Student: Which surface of the target does the binder cover?

Tutor: The target is a bacterial Ner winged helix-turn-helix DNA-binding domain-containing protein, and the surface of interest spans helices, their adjoining loops and the N-terminal tail. All structures and binding changes here are computed, with no measurement to confirm them.

Student: The target sequence is: MATLQPPKKDAERRAWIKYQLELRGYNFASIARELGVDRSAPKSVFSKHYPKMERAIAERLGLTAEELWPERYPTGEQITRKRRSRQ

The starting nanobody, our first reference, is: QVQLQQSGGGLVQAGGSLRLSCAASGRTESLLVLGWFRQAPGKEREFVGGINLLVGRTTYADSVRGRFTISRDDAKATVYLQMNSLKPEDTAVYYCATSKTFSGRWRAENFDIWGQGTQVTVSS

Predicted starting complex, target first:
């Protein structure tokens, strides 16, 4: 049984991700350097769907992007519901 | 600064069960993964199964899937390998290993903190 799960609320999730990365010697600047993007680019992951950055962060935590941001990777049933409700 | 202490091995007849324990001590909060590996005489060390310590997701080698189960007790900082339906080919020295990082692959060279090993012998 998992002791902790990633928080689903944005502010808590951001803090949790930062903490877990720092424990392992990573930070957003180092991830940006490895991806060849501007050092400010990782901030966007907390405000919008940014698959490349999501995967890079998740990989360093041994997770998938879907495990950290499940709302950004809905199932087929969830996608169908979202489409109908938006119409 | 992390140490792993193993226990639970021994001799068992084919079809039997054993549970191995791997107790972690020291600064364990930064650990990301824990893997079980085994090495039979004259063979290379091979992956058996592993767990992501953040979310509890487990992965198993095909040769043990459905027979072995990883569980944990976070209060004791201990991970278990429950081994059921044991076969003579499961005979090996079993090791637990842990790491703060994970490369996406369960390879022994990617782990730097190892338990002392415990012998499992399965007789026919």
């Amino acid at each position: 049984m998992a002791t902790l799960q990633p928080p689903k609320k944005d502010a808590e999730r951001r803090a949790w991700i930062k903490y877990q990365l720092e424990l392992r010697g990573y930070n957003f600047a180092s991830i940006a350097r490895e991806l060849g993007v501007d050092r400010s680019a990782p901030k966007s992951v907390f405000s919008k769907h940014y698959p490349k950055m999501e995967r890079a962060i998740a990989e360093r935590l041994g997770l998938t992007a879907e495990e950290l941001w499940p709302e950004r990777y809905p199932t087929g049933e969830q996608i169908t519901r979202k489409r109908r409700s938006r119409q | 600064q992390v140490q792993l202490q193993q226990s639970g091995g021994g001799l068992v007849q084919a079809g039997g069960s054993l549970r191995l324990s791997c107790a972690a001590s020291g600064r364990t909060e930064s650990l990301l993964v824990l893997g079980w590996f085994r090495q039979a005489p004259g063979k290379e060390r091979e992956f058996v199964g592993g767990i992501n310590l953040l979310v509890g997701r487990t992965t198993y080698a095909d040769s043990v899937r459905g027979r072995f189960t990883i569980s944990r007790d976070d209060a004791k900082a201990t991970v278990y390998l429950q081994m059921n339906s044991l076969k003579p080919e499961d005979t090996a020295v079993y090791y637990c290993a842990t790491s703060k990082t994970f490369s996406g692959r369960w390879r022994a060279e990617n782990f730097d903190i190892w338990g002392q090993g415990t012998q499992v012998t399965v007789s026919s």

Tutor: Numbering is sequential along each chain, without an antibody scheme. Each step edits the reference, meaning the best design so far. The starting nanobody has no reliable placement on the target, so its residues have no assignable contacts.

Student: True or false: S30E/L31E, in CDR1, strengthens binding.

Tutor: False; predicted binding gets weaker. The pair adds two negative charges, but the placement remains uncertain, so no contact explains the loss.

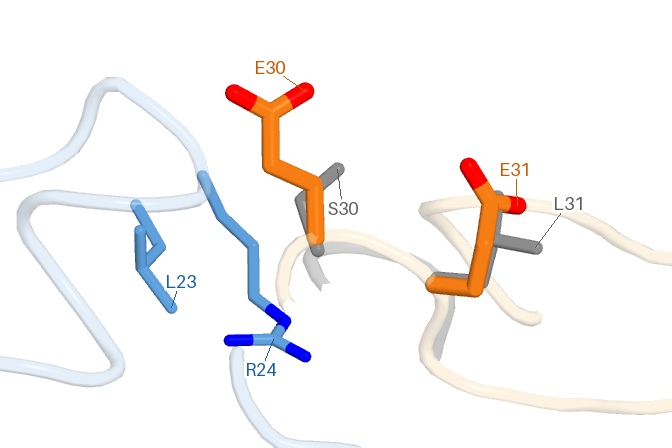
S30E/L31E beside target Leu23 and Arg24, with old side chains gray, new ones orange and target residues blue. Dashes in these pictures mark polar contacts in a single prediction; the text counts only contacts that most of the models share.

Student: Is E29V/R57S/F102M, one edit in each CDR, better, worse or the same?

Tutor: Worse, by prediction. Two charges and an aromatic ring go together, and no dependable pose emerges to say which matters.

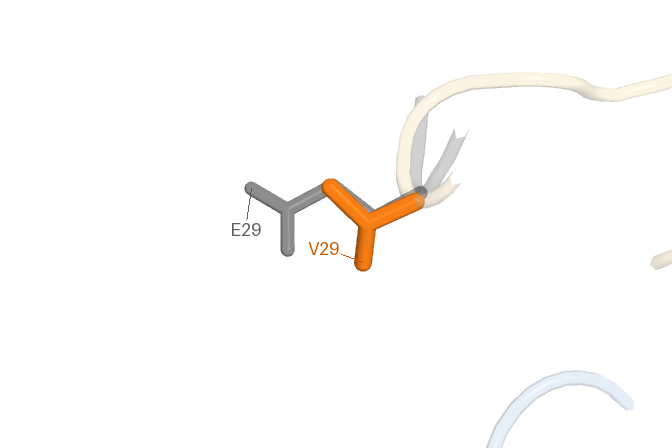
E29V, with the old binder laid onto the new pose and no target residue close enough to draw.

Student: Does L54G/G56P, in CDR2, leave binding unchanged?

Tutor: No, computed binding goes down, with the pose still unresolved. Glycine loosens a backbone and proline restricts it, so the loop may change shape.

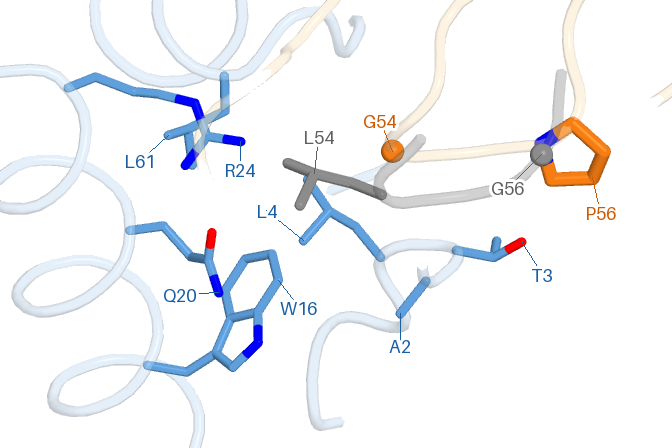
L54G/G56P with target residues including Trp16, Gln20, Arg24 and Leu61.

Student: Rank S30R/R57K against the reference: which binds more strongly?

Tutor: Neither; they look equivalent in the predictions. Adding a positive charge to CDR1 and exchanging one in CDR2 leaves the placement unsettled.

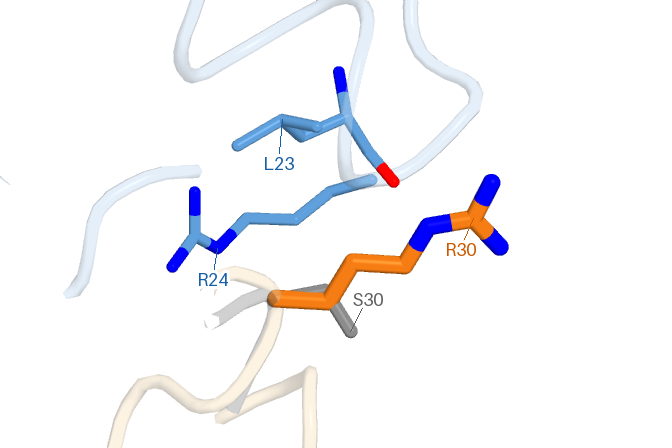
S30R beside target Leu23 and Arg24.

Student: Judge E29Y/L31I/N52D: does binding drop?

Tutor: Yes, it is expected to drop. A negative charge leaves CDR1 and another enters CDR2, but there is no trustworthy interface to interpret.

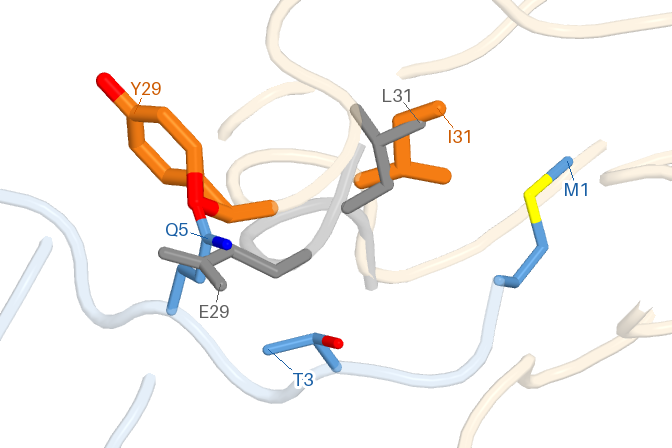
E29Y/L31I near target Met1, Thr3 and Gln5, with the old binder laid onto the new pose.

Student: True or false: S30D/N52M/V55Y strengthens binding.

Tutor: False; modelled binding weakens. An acid in CDR1 and larger side chains in CDR2 yield no definite pose, and the cause is unclear.

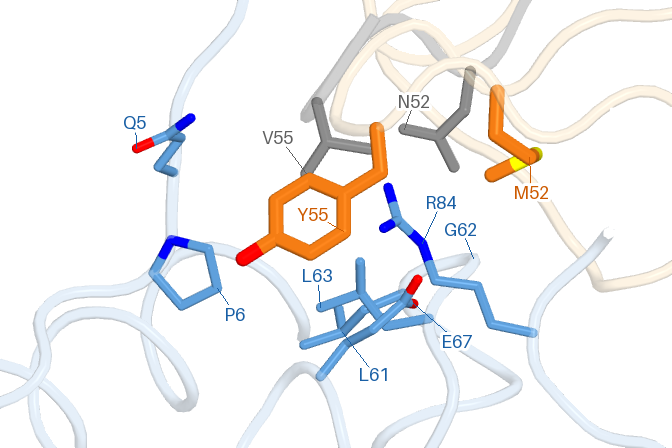
V55Y/N52M with target residues including Pro6, Gly62, Leu63 and Glu67.

Student: Is S30H/N52F/R57K better, worse or the same?

Tutor: It is predicted to be worse. Its placement is also uncertain, and the combination gives no verdict on any one edit.

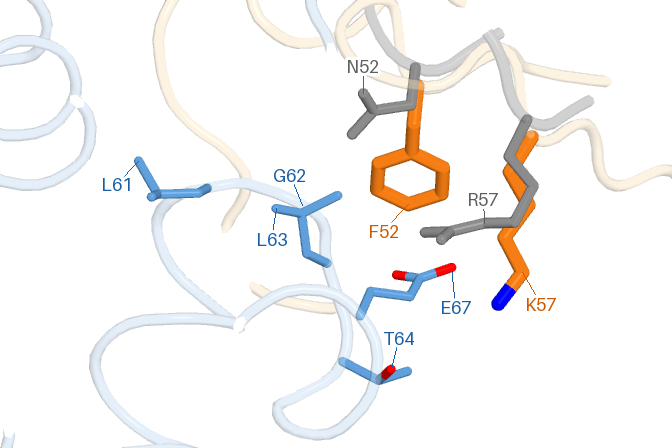
R57K/N52F near target Leu61, Gly62, Leu63, Thr64 and Glu67.

Student: Does L31I/G56P/T101A leave binding unchanged?

Tutor: No, predicted binding goes down, again without a settled pose. Both variants containing G56P lose, though other edits accompany it each time.

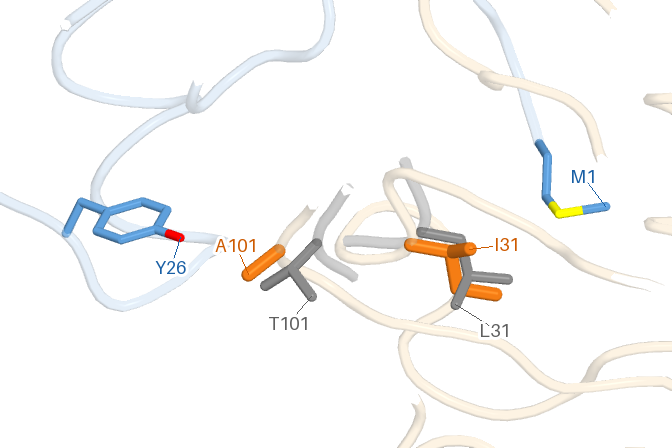
L31I/T101A with target Met1 and Tyr26.

Student: Rank N52F/T101K, in CDR2 and CDR3, against the reference.

Tutor: The variant appears stronger in the predictions and becomes the reference. It adopts a credible pose, with binder Phe52 against target Gly62 and binder Lys101 grazing target Arg24 and Tyr26. Glycine has no side chain, so a flat ring can lie close to its backbone. That may help, but neither edit is isolated, and N52F also appears in a losing combination.

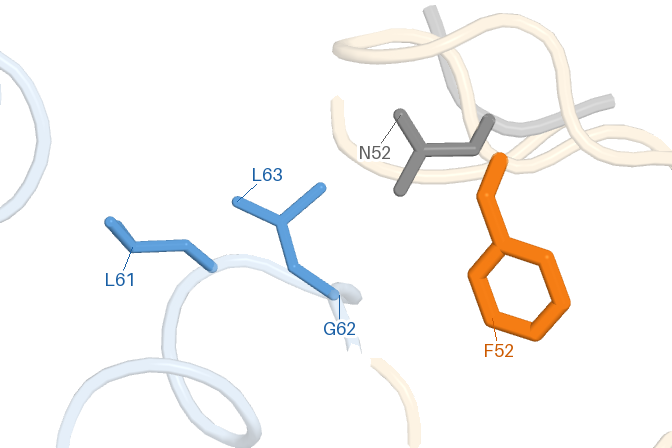
N52F beside target Leu61, Gly62 and Leu63.

Student: Judge F52V/R57I: does binding drop? Binder Phe52 rests on target Gly62, while binder Arg57 hydrogen-bonds to that glycine's backbone and forms a salt bridge with target Glu67.

Tutor: Yes, predicted binding drops sharply, and the pose becomes unreliable. Isoleucine can supply neither of arginine's polar interactions, a plausible cause, though the ring disappears too.

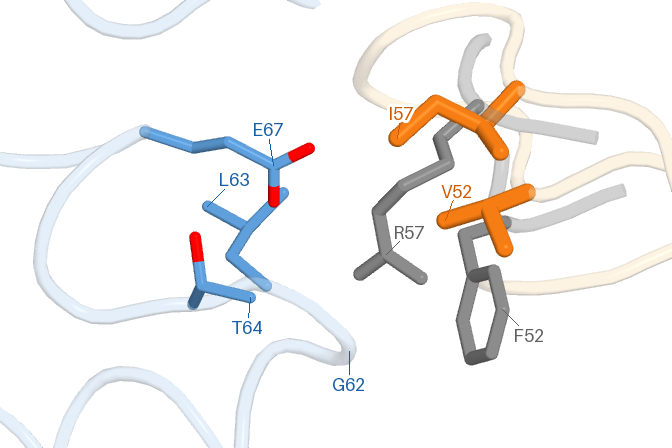
R57I/F52V near target Gly62, Leu63, Thr64 and Glu67.

Student: True or false: F52S/K100V strengthens binding. Binder Phe52 covers target Gly62, and binder Lys100 only brushes target Leu23 and Arg24.

Tutor: False; computed binding gets weaker, and the placement turns uncertain. Both replacements are shorter and may leave gaps at the interface.

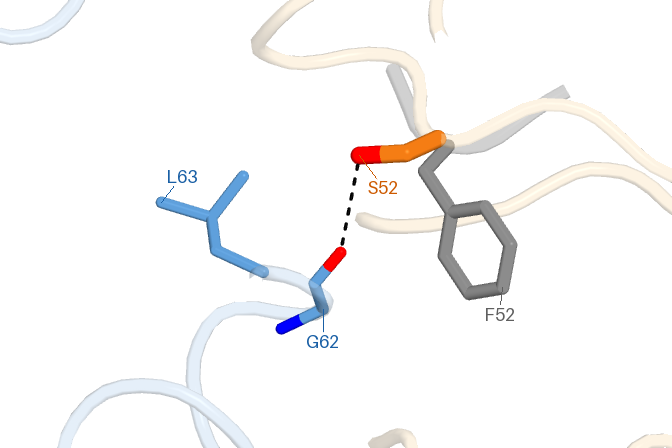
F52S beside target Gly62 and Leu63.

Student: Is L32M/V55F/K100L better, worse or the same? Binder Leu32 contacts target Arg24, Leu61 and Gly62; binder Val55 meets target Pro6 and Leu63; binder Lys100 skims target Leu23 and Arg24.

Tutor: Much worse in the predictions, with no dependable pose left. Phenylalanine may be too bulky for valine's space, although either other edit could contribute.

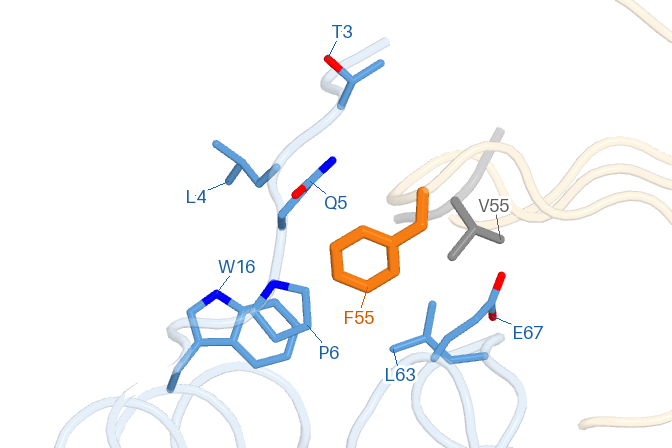
V55F among target residues including Gln5, Pro6, Trp16 and Leu63.

Student: Does S30I/L32T/F102W leave binding unchanged? Binder Ser30 makes a backbone hydrogen bond to target Arg24, binder Leu32 lies against target Arg24, Leu61 and Gly62, and binder Phe102 has no lasting contact.

Tutor: No, predicted binding goes up greatly, and all three edits carry forward. Binder Thr32 hydrogen-bonds to target Arg24 while still touching Leu61. Binder Ile30 meets target Leu23, and binder Trp102 grazes target Glu59 and Gly62. Elsewhere, binder Lys100 settles against target Arg24, while framework Arg72 loses target Thr3. Threonine's hydroxyl and methyl plausibly suit a spot with both charged and hydrophobic neighbours, but the credit belongs to the trio.

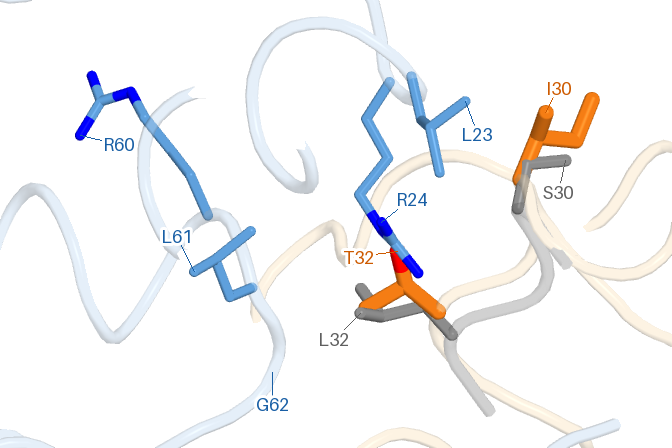
L32T/S30I with target Leu23, Arg24, Arg60, Leu61 and Gly62.

Student: Rank L54Q/V55F against the reference. Binder Leu54 nestles among target Trp16, Gln20, Arg24 and Leu61, and binder Val55 touches target Leu63 and Glu67.

Tutor: The reference is predicted to bind far more strongly, and the variant has no secure placement. Glutamine puts a polar amide into a partly hydrophobic site, which is probably costly. V55F also features in a second large loss, so crowding remains a suspect.

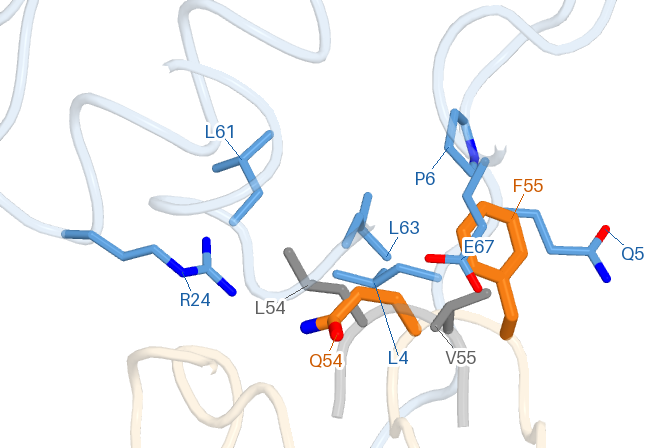
L54Q/V55F with target residues including Pro6, Arg24, Leu61 and Leu63.

Student: Judge F52N/K101R: does binding drop? Binder Phe52 sits on target Gly62, and binder Lys101 now leans on target Tyr26.

Tutor: Yes, modelled binding drops, though the pose survives. Binder Asn52 hydrogen-bonds to the backbone of target Leu61 and Gly62. Binder Arg101 bonds to the backbone of target Arg24 and Gly25 and still touches Tyr26. The contacts alone do not explain the loss; perhaps the new bonds merely replace bonds to water while the ring's packing is sacrificed.

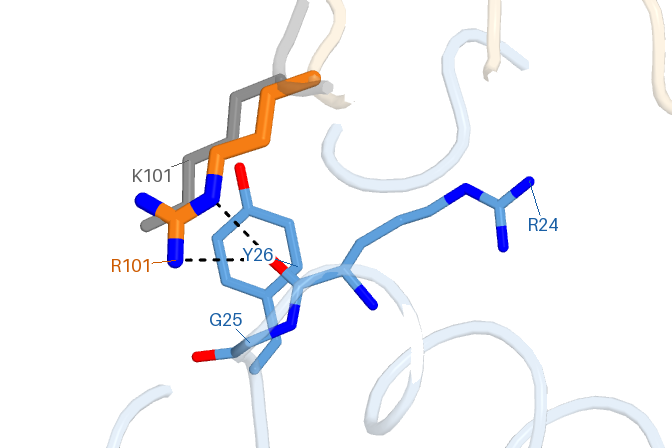
K101R beside target Arg24, Gly25 and Tyr26.

Student: True or false: T32E/K101M strengthens binding. Binder Thr32 hydrogen-bonds to target Arg24 and touches Leu61, while binder Lys101 lies along target Tyr26.

Tutor: False; predicted binding gets much weaker and the pose is no longer dependable. Glutamate might seem a natural partner for arginine, but it could be too long and too charged beside target Leu61. Methionine also removes a positive charge that may favor the tyrosine ring.

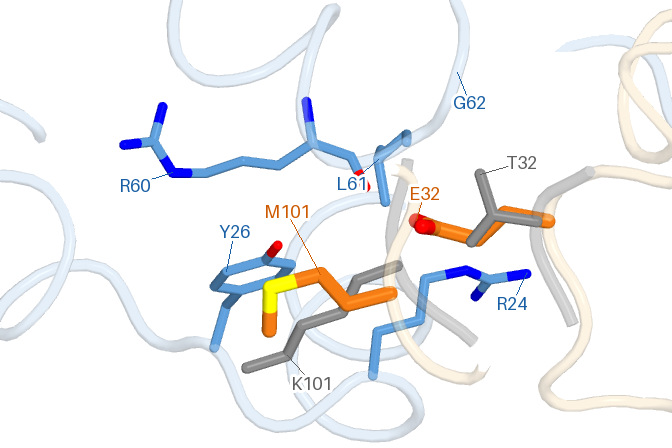
T32E/K101M laid onto the earlier design's pose, near target Arg24, Tyr26 and Leu61.

Student: Is L31M/V55I better, worse or the same? Binder Leu31 makes a backbone hydrogen bond to target Arg24, and binder Val55 contacts target Leu63 and Glu67.

Tutor: Better, by prediction, so this becomes the reference. Binder Met31 keeps the backbone bond. Binder Ile55 keeps valine's contacts, reaches target Pro6 and gains a backbone hydrogen bond with target Gln5. Binder Thr28 and Ala77 engage target Met1, while binder Ile30 leaves target Leu23. One extra carbon at position 55 may fill space without a ring's bulk, though L31M could share the credit.

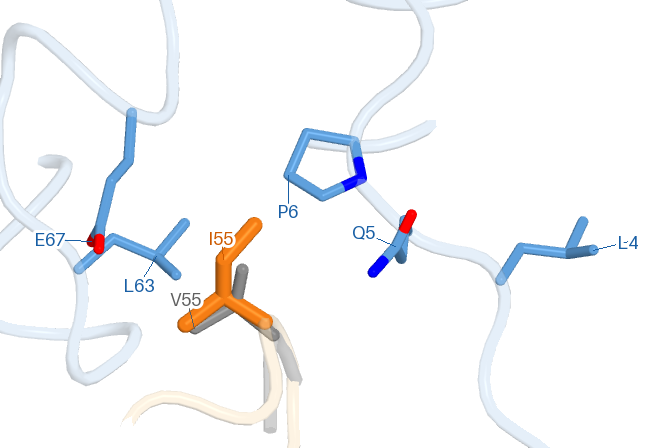
V55I with target Leu4, Gln5, Pro6, Leu63 and Glu67.

Student: Does L54D/K101D leave binding unchanged? Binder Leu54 touches target Thr3, Trp16, Gln20 and Leu61, and binder Lys101 rests on target Tyr26.

Tutor: No, computed binding goes down steeply, and no firm pose remains. Burying aspartate beside target Trp16 and Leu61 would be costly, consistent with the losses involving glycine and glutamine at position 54. The charge reversal at 101 may add to it.

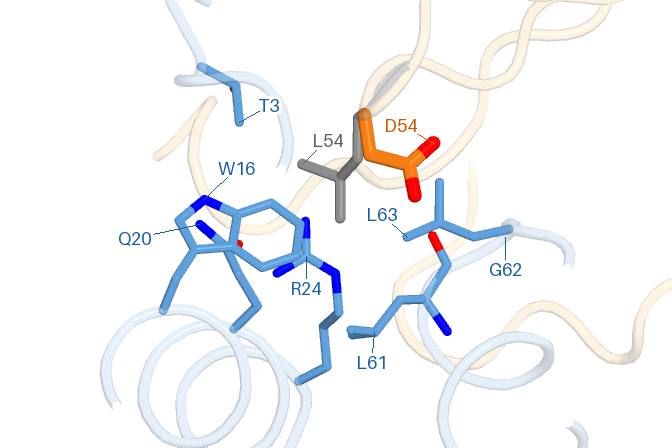
L54D laid onto the earlier design's pose, among target residues including Trp16, Gln20 and Leu61.

Student: Rank T28G/F52V/L53W against the reference. Binder Thr28 and Leu53 both contact target Met1, Thr28 also hydrogen-bonding to its backbone, and binder Phe52 covers target Gly62.

Tutor: The reference is expected to bind far more strongly. Binder Val52 still reaches target Gly62, but binder Gly28 has no stable contact and binder Trp53 only grazes target Met1. Binder Glu29 and Met31 lose their backbone bonds to target Arg24, and Glu29 also leaves target Leu23. Binder Ile30 gains contact with both of those residues, and binder Trp102 gains a backbone bond with target Tyr26. A looser hold on the tail and a shifted CDR1 probably outweigh these gains.

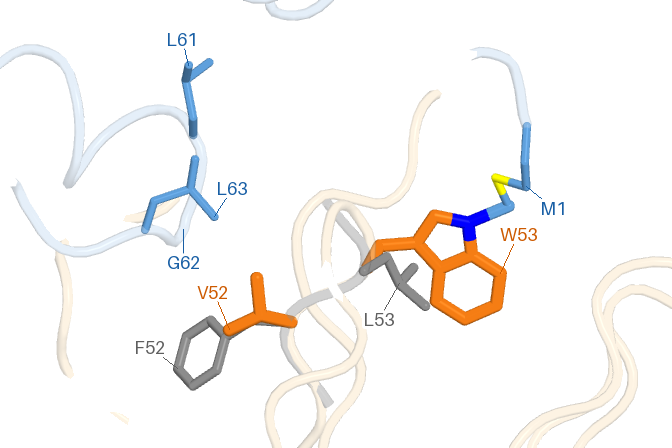
F52V/L53W with target Met1, Leu61, Gly62 and Leu63.

Student: Which design comes out best overall?

Tutor: The one carrying S30I/L31M/L32T/N52F/V55I/T101K/F102W. It has a confidently modelled interface and is predicted to bind far better than the start. Its sequence is: QVQLQQSGGGLVQAGGSLRLSCAASGRTEIMTVLGWFRQAPGKEREFVGGIFLLIGRTTYADSVRGRFTISRDDAKATVYLQMNSLKPEDTAVYYCATSKKWSGRWRAENFDIWGQGTQVTVSS

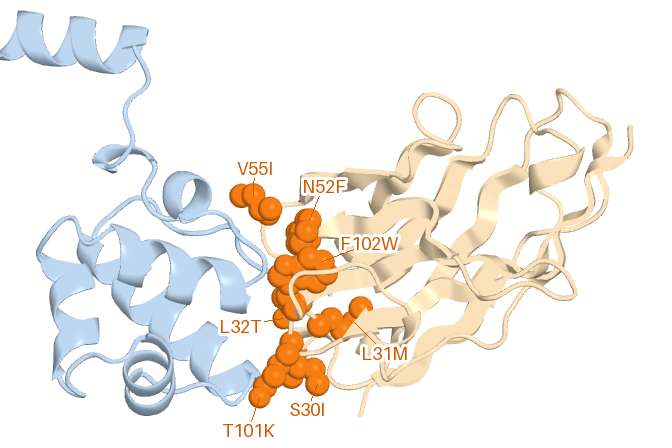
The final complex, with the target pale blue, the binder pale orange and side chains that differ from the start as orange spheres.

Student: What does this target want from a binder?

Tutor: The predictions favor a largely hydrophobic CDR2: leucine at 54 against target Trp16, Gln20 and Leu61, isoleucine at 55 against target Pro6 and Leu63, and phenylalanine at 52 over target Gly62. Beside them, binder Arg57 pairs with target Glu67.

In CDR1, they favor a small polar threonine at 32, which joins the backbone at binder positions 29 and 31 in hydrogen-bonding to target Arg24. In CDR3, binder Lys100, Lys101 and Trp102 lie against target Arg24, Tyr26 and Gly62, respectively. Binder Thr28, Leu53 and nearby framework residues hold target Met1.

The predictions disfavor polar residues or glycine at 54, aromatic rings at 55, acids at 32 or 101, and an uncharged residue at 57 or 100. Every step combines edits, so these preferences are inferences from combinations.